# Glycerate kinase and a three-digit question: what does each replacement do?

The target is glycerate kinase from Shewanella, possibly one domain of the full protein, and the binder is a 78-residue minibinder.

Target sequence: MQYRIYILDVSPWGCGFQGEVAAQCDNGAPVWFYYQGNDQQAKQRFPINQWVTVELFGRLAKANLQTDIIEHRQSLQFPKHNCHFEASGQIVEITQTPDDTVYLLRSSFTLPFDNELGTSPISRGHWVNVTGELWATNWQT

Starting binder sequence: MKSEKKYVKRLIEMAEEKSLDSLELVKEGVKLLKAEGVPEEAILWALGALIRYLEHNGAVDKETAKKLYAKVIKLVKQ

Modelled complex:
């Protein structure tokens, strides 16, 4: 899912292949996310003080069924100054790849995630609450 | 990669099962993966994920997390 965001800062972790980006949406709301790549790749991909288009993905995510039969919830929250997310919505697609099972959450916007920390079976059509890390997807080399 | 994700899950399970402070968890995690011959890059990724997990759960703040990342880099490269 592609999003237009304004880059405020890029903070490498010093490991040489990961870091985090501080950014904001069109409405000024913060959206912080992790990235994979060296410092040069990060500078090229996330130029400070520019609008970029980014694809976001939920990693190390955990989905739990919404078992409250009264109402189903849709929401997405980006924690302030934290590269994590909390979301609620409906699973609309599940895709098997050689590396992952990818779940597509329909919420206030659409977010793919990996459910890597999930313990409950999740199927298409289920309503879930999801927490996880927010990552920019890597381009293919 | 799939292999890197299995190391992350294992470290998070260790963190949930053991009553260790964050520094000891990091040291134990690095020791465990090095003993198994895990490549340095995969160790860095997996321990990075453990530290992010600890930060998310409130066990460490962002400043402590940065110090733990620095410790991991030193431990992996020694």
């Amino acid at each position: 899912m592609q999003y237009r965001i304004y880059i405020l800062d890029v903070s490498p972790w010093g490991c040489g292949f990961q870091g985090e980006v501080a950014a904001q949406c069109d409405n000024g709301a913060p959206v912080w996310f992790y990235y994979q790549g060296n410092d040069q790749q990060a500078k090229q991909r996330f130029p400070i003080n520019q609008w970029v288009t980014v694809e976001l993905f939920g990693r190390l995510a955990k989905a739990n069924l919404q078992t409250d039969i009264i109402e189903h919830r849709q929401s997405l929250q980006f924690p302030k100054h934290n590269c994590h997310f909390e979301a609620s919505g409906q699973i609309v697609e599940i895709t098997q790849t050689p590396d992952d099972t990818v779940y597509l959450l329909r919420s206030s916007f659409t977010l793919p995630f990996d459910n890597e920390l999930g313990t409950s079976p999740i199927s298409r059509g289920h309503w879930v609450n999801v927490t996880g890390e927010l990552w920019a997807t890597n381009w293919q080399t | 990669m799939k292999s890197e994700k299995k190391y992350v899950k294992r470290l998070i399970e260790m963190a949930e099962e053991k009553s260790l402070d964050s520094l000891e968890l990091v040291k134990e995690g690095v020791k465990l993966l090095k003993a198994e011959g895990v490549p340095e890059e995969a160790i860095l990724w997996a321990l990075g994920a453990l530290i992010r997990y600890l930060e998310h759960n409130g066990a460490v703040d962002k400043e402590t997390a940065k110090k733990l990342y620095a410790k991991v880099i030193k431990l992996v490269k020694q």

Every structure here is computed, and every change in binding is a shift in how a structure prediction model rates that mutant's interface; nothing is measured.

## 1. Tyr69→Leu

The starting design is the current lead, and the model cannot place it confidently on the target, so the contacts of Tyr69, on binder helix 4, are unknown. What happens when this large aromatic residue becomes the smaller, purely greasy leucine?

Prediction: the mutant is a better predicted binder and becomes the current lead. Leu69 now packs against the target's Trp13, Cys15 and Phe17. A likely reason is that a compact hydrophobic side chain suits this largely hydrophobic patch.

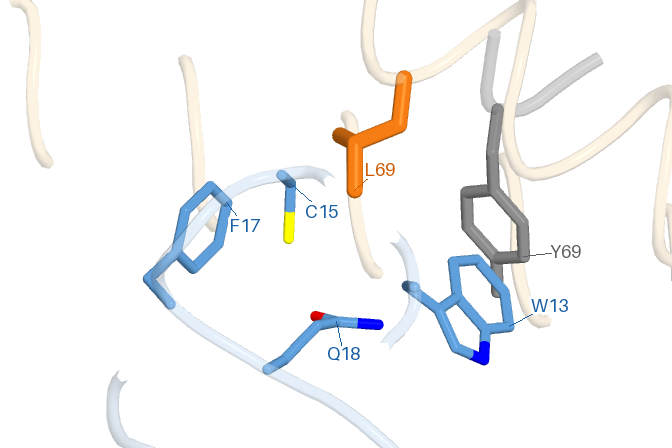
Close-up of Tyr69→Leu, with the old side chain in gray, the new one in orange, and the target's Trp13, Cys15, Phe17 and Gln18 in blue. Each close-up shows one of several predicted models, with close polar atoms joined by dashes; the description keeps to bonds found in a majority of the models.

## 2. Trp45→Asn with Ala70→Lys

Trp45, on helix 3, packs on the target's Phe17, Gln36 and Trp135. Ala70, on helix 4, has no steady target contact. What does the pair of replacements do, one trading a big aromatic for a small polar residue, the other adding a long charged chain?

Prediction: this double mutant is a better predicted binder than the current lead, and takes its place. Asn45 makes no steady contact, while Lys70 packs on the target's Gly14. Elsewhere, Leu69 also reaches Gln18, Ile73 packs on Phe17, and the binder's Arg52 comes near the target's like-charged Arg59. The new helix 4 contacts may outweigh those lost with the tryptophan, but the two replacements cannot be credited separately.

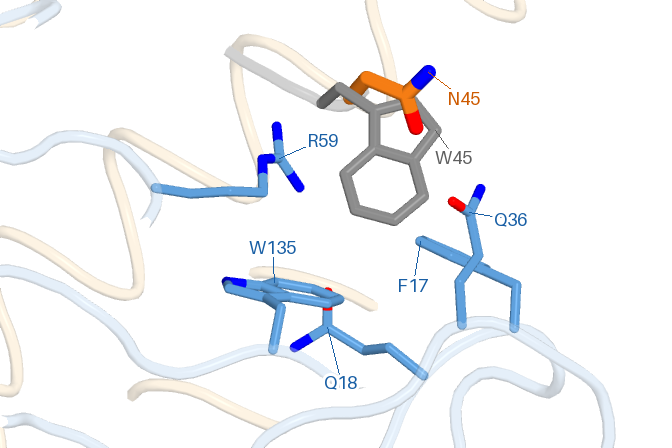
Close-up of Trp45→Asn, with the target's Phe17, Gln18, Gln36, Arg59 and Trp135.

## 3. Ser3→Glu with Glu40→Asp

Ser3 lies in the loop before helix 1 and Glu40 on helix 3; neither steadily touches the target. The first replacement adds a negative charge, and the second keeps the charge on a shorter chain. Can such distant positions matter?

Prediction: the result is a poorer predicted binder, so the current lead stays. Neither new residue gains a steady contact, but Lys70 loses its packing on Gly14. That loss may contribute, though nothing shows which replacement is responsible.

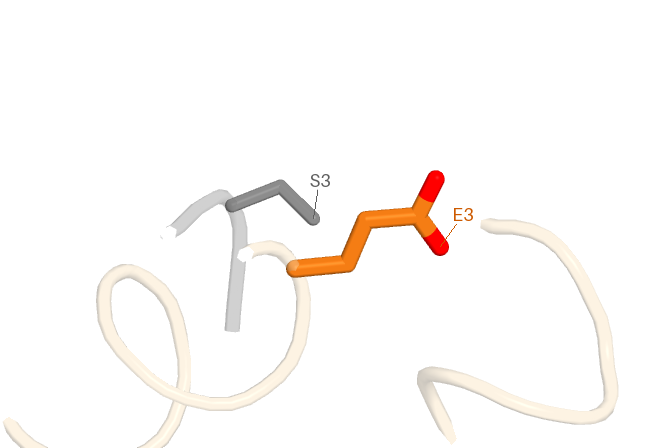
Close-up of Ser3→Glu, where no target residue is close enough to be drawn.

## 4. Ser19→Gly

Ser19 sits in the loop between helices 1 and 2, without steady target contact. What follows from removing its small polar side chain?

Prediction: the current lead holds, because this mutant is a poorer predicted binder. Gly19 touches nothing on the target either, so the contacts do not explain the drop. Glycine's extra backbone flexibility is one possible cause.

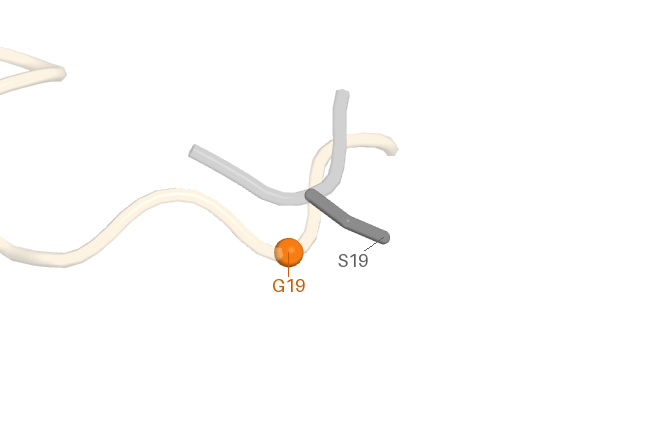
Close-up of Ser19→Gly, where no target residue is close enough to be drawn.

## 5. Lys5→Tyr

Lys5, on helix 1, forms a salt bridge with the target's Asp100 and packs on its Glu116. What if the positive charge gives way to an aromatic ring with a hydroxyl?

Prediction: the mutant is about as good a predicted binder as the current lead, which is kept. Tyr5 hydrogen-bonds to the target's Arg59 and Asp114 and packs on Arg59, Leu60 and Glu116. These new contacts plausibly make up for the lost salt bridge.

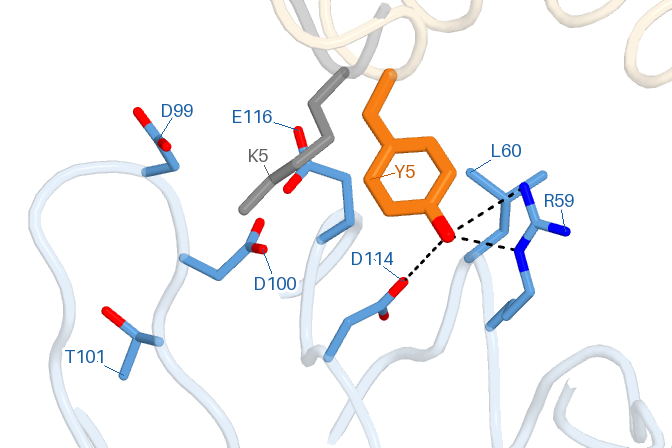
Close-up of Lys5→Tyr, with the target's Arg59, Leu60, Asp99, Asp100, Thr101, Asp114 and Glu116.

## 6. His56→Asn

His56, on helix 3, hydrogen-bonds to the target's His84 and packs against it. Asparagine is also polar, but smaller and without the aromatic ring. Is it an adequate stand-in?

Prediction: this is a far poorer predicted binder, and the current lead remains. Asn56 still packs on His84 but loses the hydrogen bond, and a new salt bridge from the binder's Lys2 to the target's Asp99 does not compensate. The missing hydrogen bond is a reasonable suspect, although the size of the fall seems large for one contact.

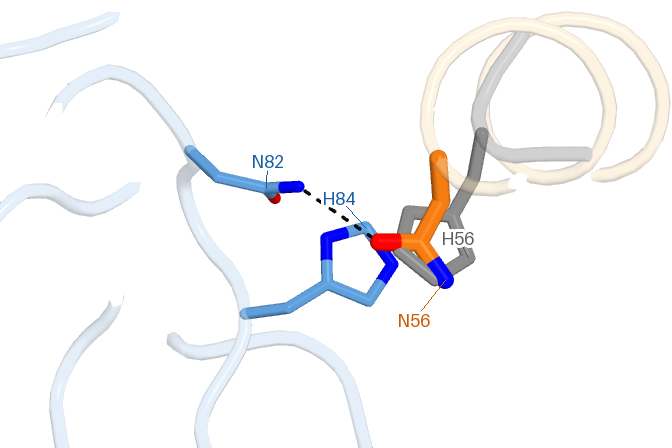
Close-up of His56→Asn, with the target's Asn82 and His84.

## 7. Ala65→Val

Ala65, on helix 4, packs on the target's Trp13. Valine is only slightly larger and just as hydrophobic. Does the added bulk help or hurt?

Prediction: the mutant is a far poorer predicted binder, so the current lead does not change. The model no longer finds a placement it trusts, which leaves no contacts to read for Val65. The likeliest inference is that there is little room beside Trp13 for anything larger than alanine.

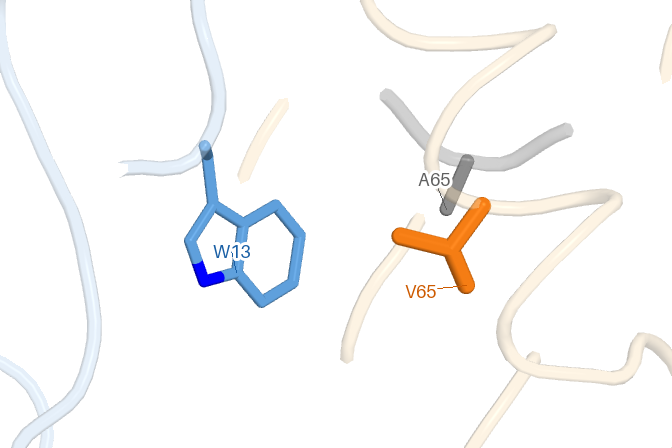
Close-up of Ala65→Val, with the target's Trp13.

## 8. Arg52→Lys with Ala65→Leu

Arg52, on helix 3, is busy: it packs on the target's Trp13, Tyr34, Glu133 and Trp135, hydrogen-bonds to Gln18 and forms a salt bridge with Glu133, though it also lies near the like-charged Arg59. Ala65 packs on Trp13. What if lysine keeps the charge at 52 while leucine adds bulk at 65?

Prediction: far poorer again as a predicted binder, this mutant leaves the current lead in place. Its pose is not confident, so neither new residue has contacts to interpret. Crowding by Leu65 would fit the result for valine, but the share due to Lys52 stays unknown.

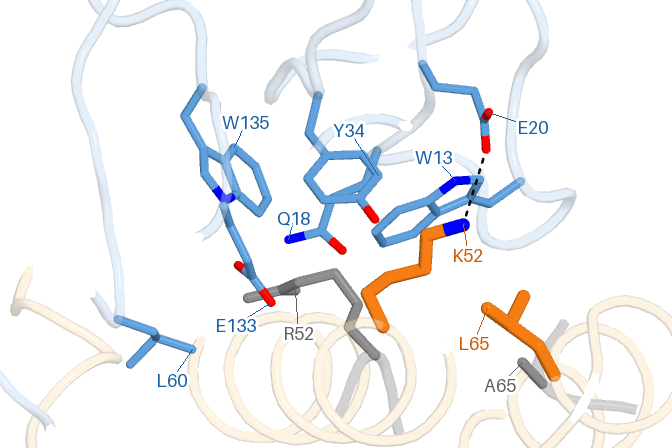
Close-up of Arg52→Lys and Ala65→Leu, with the target's Trp13, Gln18, Glu20, Tyr34, Leu60, Glu133 and Trp135.

## 9. Lys70→Gly

Lys70 packs on the target's Gly14. What is left if its whole side chain is removed?

Prediction: a poorer predicted binder emerges, and the current lead survives. Gly70 has no steady contact, and the neighbors suffer too: Leu69 loses Phe17 and Gln18, and Ile73 loses Phe17. Glycine may loosen the helix here, besides giving up the lysine's own packing.

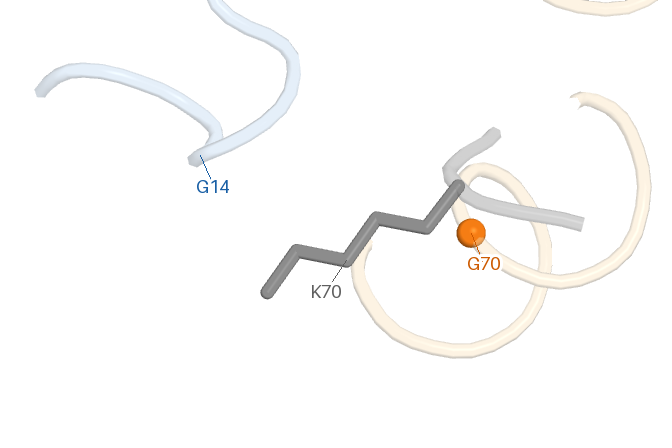
Close-up of Lys70→Gly, with the target's Gly14.

## 10. Lys5→His with Arg52→Asn

Lys5 still pairs with Asp100 and packs on Glu116, and Arg52 still has its broad set of contacts, including the salt bridge with Glu133. How does the binder fare when histidine replaces the first and the shorter, neutral asparagine the second?

Prediction: the double mutant is a far poorer predicted binder, and the current lead carries on. The model offers no confident pose. Losing the arginine's charge and reach is a plausible cause, but the two replacements are not separated.

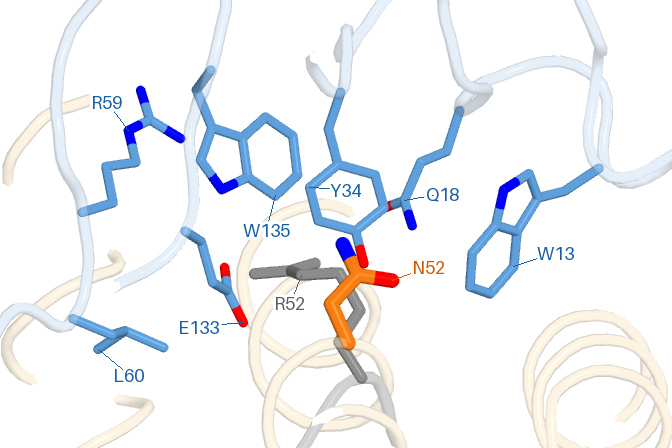
Close-up of Arg52→Asn, with the target's Trp13, Gln18, Tyr34, Arg59, Leu60, Glu133 and Trp135.

## 11. Lys5→Arg

Here Lys5, with its Asp100 salt bridge and its packing on Glu116, is replaced alone by arginine. The positive charge stays, on a bulkier head group. Are the two interchangeable?

Prediction: arginine gives a poorer predicted binder, and the current lead stands. Yet Arg5 forms salt bridges with both Asp100 and Glu116 and still packs on Glu116. On contacts alone it looks at least equal, so they do not explain the result.

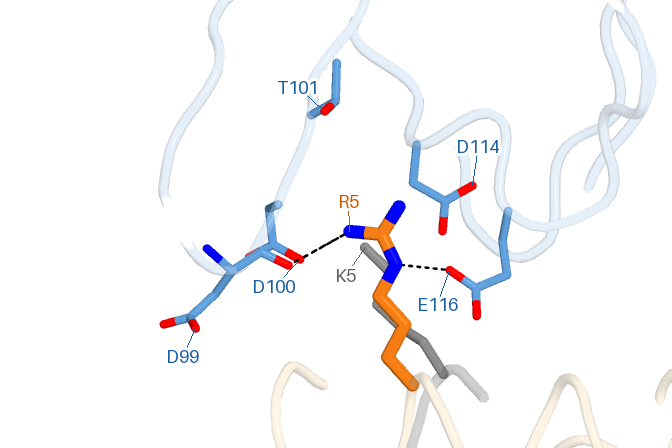
Close-up of Lys5→Arg, with the target's Asp99, Asp100, Thr101, Asp114 and Glu116.

## 12. Ile73→Val

Ile73, on helix 4, packs on the target's Cys15 and Phe17. Valine is the same kind of side chain, one carbon shorter. Does that carbon matter?

Prediction: the mutant is a better predicted binder and becomes the current lead. Val73 keeps Phe17 but not Cys15; the binder's Leu44 now packs on Phe17 as well, while Ile12 loses the target's Leu117. Perhaps the smaller side chain lets the hydrophobic residues around Phe17 settle together more easily.

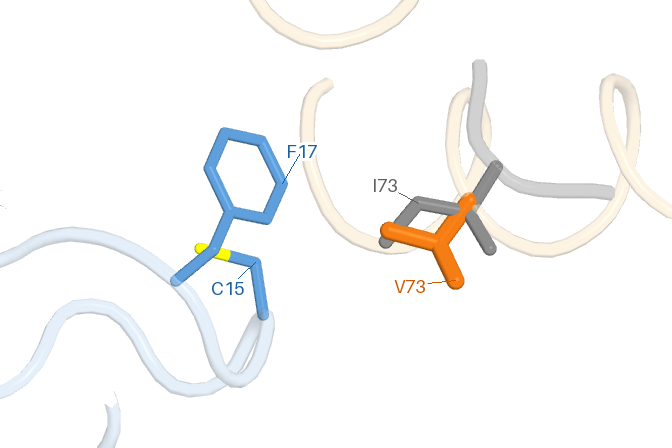
Close-up of Ile73→Val, with the target's Cys15 and Phe17.

## 13. Lys5→Glu

In the new lead, Lys5 packs on Asp100 and Glu116 and keeps its salt bridge with Asp100. What does reversing its charge do?

Prediction: this is a poorer predicted binder, and the current lead is retained. Glu5 still packs on Glu116, but now as a like charge, and the salt bridge is gone. Repulsion from the acidic surface is the natural inference.

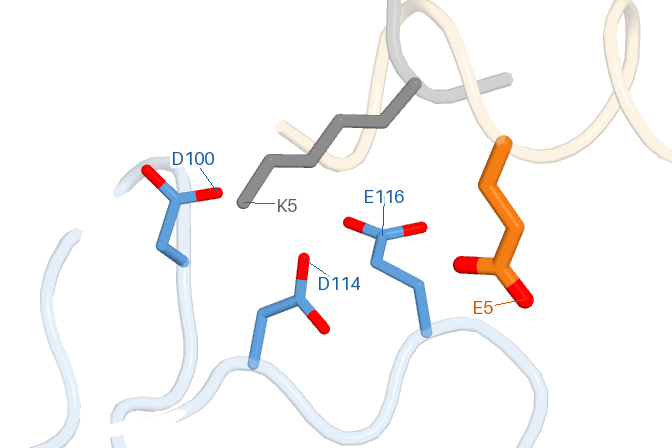
Close-up of Lys5→Glu, with the target's Asp100, Asp114 and Glu116.

## 14. Glu55→Tyr with Lys67→Glu

Glu55, on helix 3, only grazes the target's Tyr34, and Lys67, on helix 4, has no steady contact. What comes of an aromatic ring at 55 and a reversed charge at 67?

Prediction: the pair yields a better predicted binder, which becomes the current lead. Tyr55 packs on Trp13, while Glu67 touches nothing steadily. Lys5 adds a salt bridge with Glu116, His56 hydrogen-bonds to Tyr34, and Val8 loses Leu60. An aromatic side chain beside Trp13 is a sensible source of the gain, but the effect of Glu67 is not isolated.

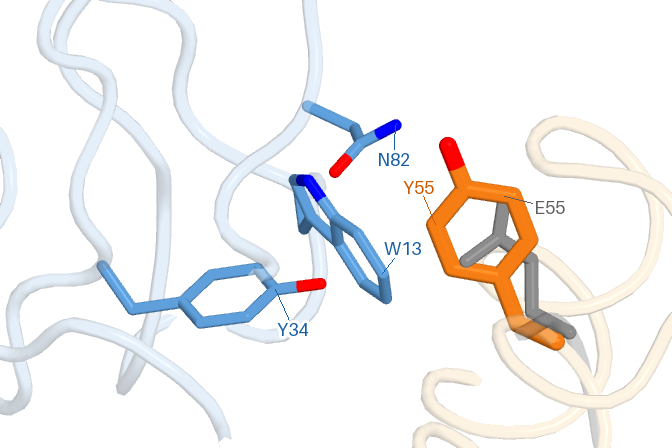
Close-up of Glu55→Tyr, with the target's Trp13, Tyr34 and Asn82.

## 15. Lys5→Arg with Ala65→Pro

Lys5 now forms salt bridges with both Asp100 and Glu116 and packs on Glu116, while Ala65 packs on Trp13. What happens when arginine and proline take their places?

Prediction: the mutant is a far poorer predicted binder, so the current lead persists. Arg5 keeps both salt bridges but comes near the like-charged Arg59. Pro65 loses Trp13, Lys9 no longer packs on Glu116, and Lys62 loses its salt bridge with the target's Glu20. Proline tends to disrupt helices, which could explain much of this, though the replacements came together.

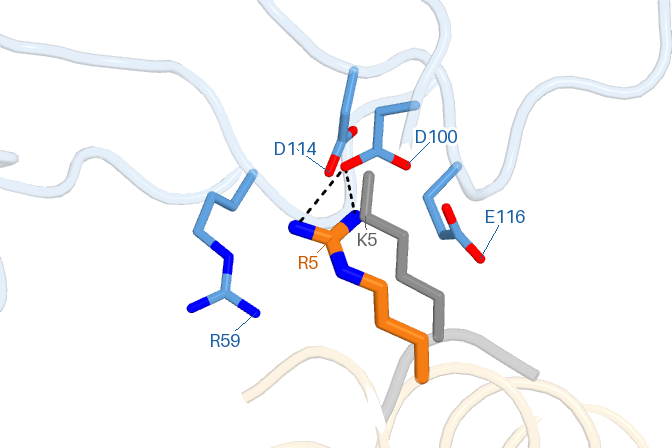
Close-up of Lys5→Arg, with the target's Arg59, Asp100, Asp114 and Glu116.

## 16. Leu44→Lys

Leu44, on helix 3, packs on the target's Phe17. Can a long, charged side chain serve in place of a hydrophobic one?

Prediction: there is no real change in predicted binding, and the current lead is kept. Lys44 also packs on Phe17, and Lys5 additionally packs on Asp100. The carbon chain of lysine can probably supply much of the same greasy contact.

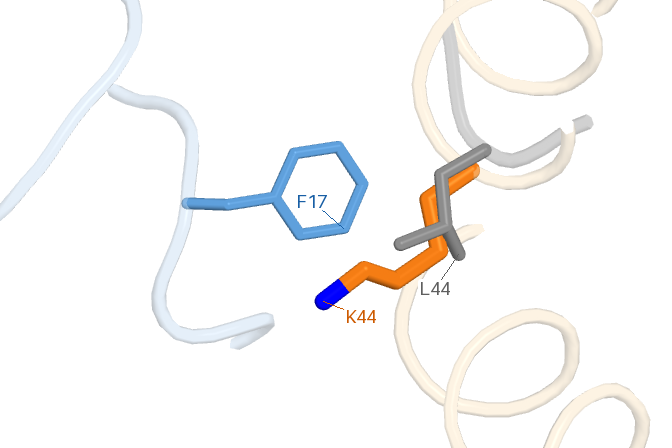
Close-up of Leu44→Lys, with the target's Phe17.

## 17. Glu24→Asp

Glu24, on helix 2, has no steady target contact. Does shortening it by one carbon, with the charge unchanged, register at all?

Prediction: the mutant is level with the current lead as a predicted binder, and is not carried forward. Asp24 also touches nothing steadily, and the only gain is Lys5 packing on Asp100. A conservative change away from the interface would be expected to do little.

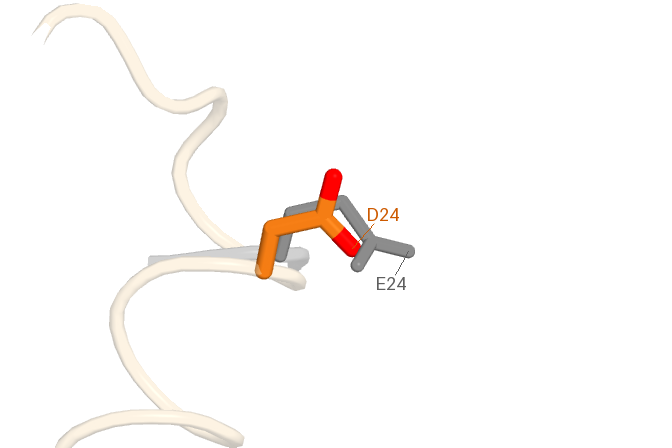
Close-up of Glu24→Asp, where no target residue is close enough to be drawn.

## The best predicted design

The overall best is the mutant from trial 14, which carries Leu69, Asn45, Lys70, Val73, Tyr55 and Glu67. It is a far better predicted binder than the starting design, with a confident modelled interface.

Final binder sequence: MKSEKKYVKRLIEMAEEKSLDSLELVKEGVKLLKAEGVPEEAILNALGALIRYLYHNGAVDKETAKELLKKVVKLVKQ

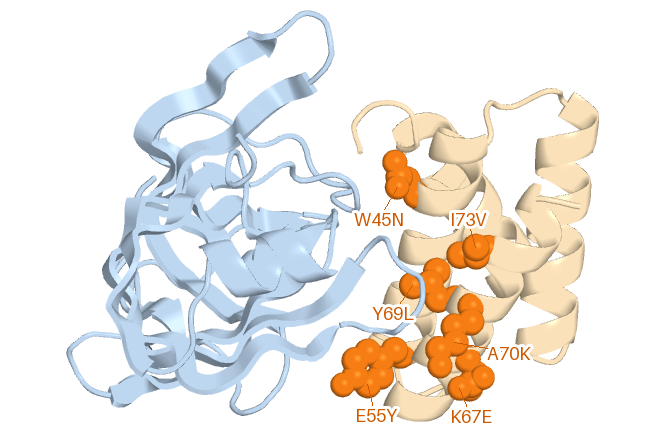
The whole final complex, with the target in pale blue, the binder in pale orange, and the side chains that differ from the start as orange spheres.

## What this target seems to want

The predictions favor a compact hydrophobic face on helix 4, set against the target's Trp13, Cys15 and Phe17. Leucine at 69 and valine at 73 suit it, and position 65 favors alanine: valine alone is far worse, and leucine and proline fail in company. Lysine at 70, packed on Gly14, is favored over glycine, though its advantage over alanine was never tested alone.

On helix 3, the predictions favor histidine at 56, near Tyr34 and His84, over asparagine. Arg52 has the widest contacts, including a salt bridge with Glu133, and is probably best kept, although both of its replacements came with others. Tyrosine at 55 and asparagine at 45 belong to successful pairs, so their own worth is uncertain. Position 44 accepts leucine or lysine against Phe17.

Facing Asp100 and Glu116, position 5 favors lysine, tolerates tyrosine, and does worse with glutamate. Arginine is also worse, so positive charge alone is not enough. Finally, a position without contacts is not automatically free to change: glycine at 19 costs predicted binding, while aspartate at 24 does not.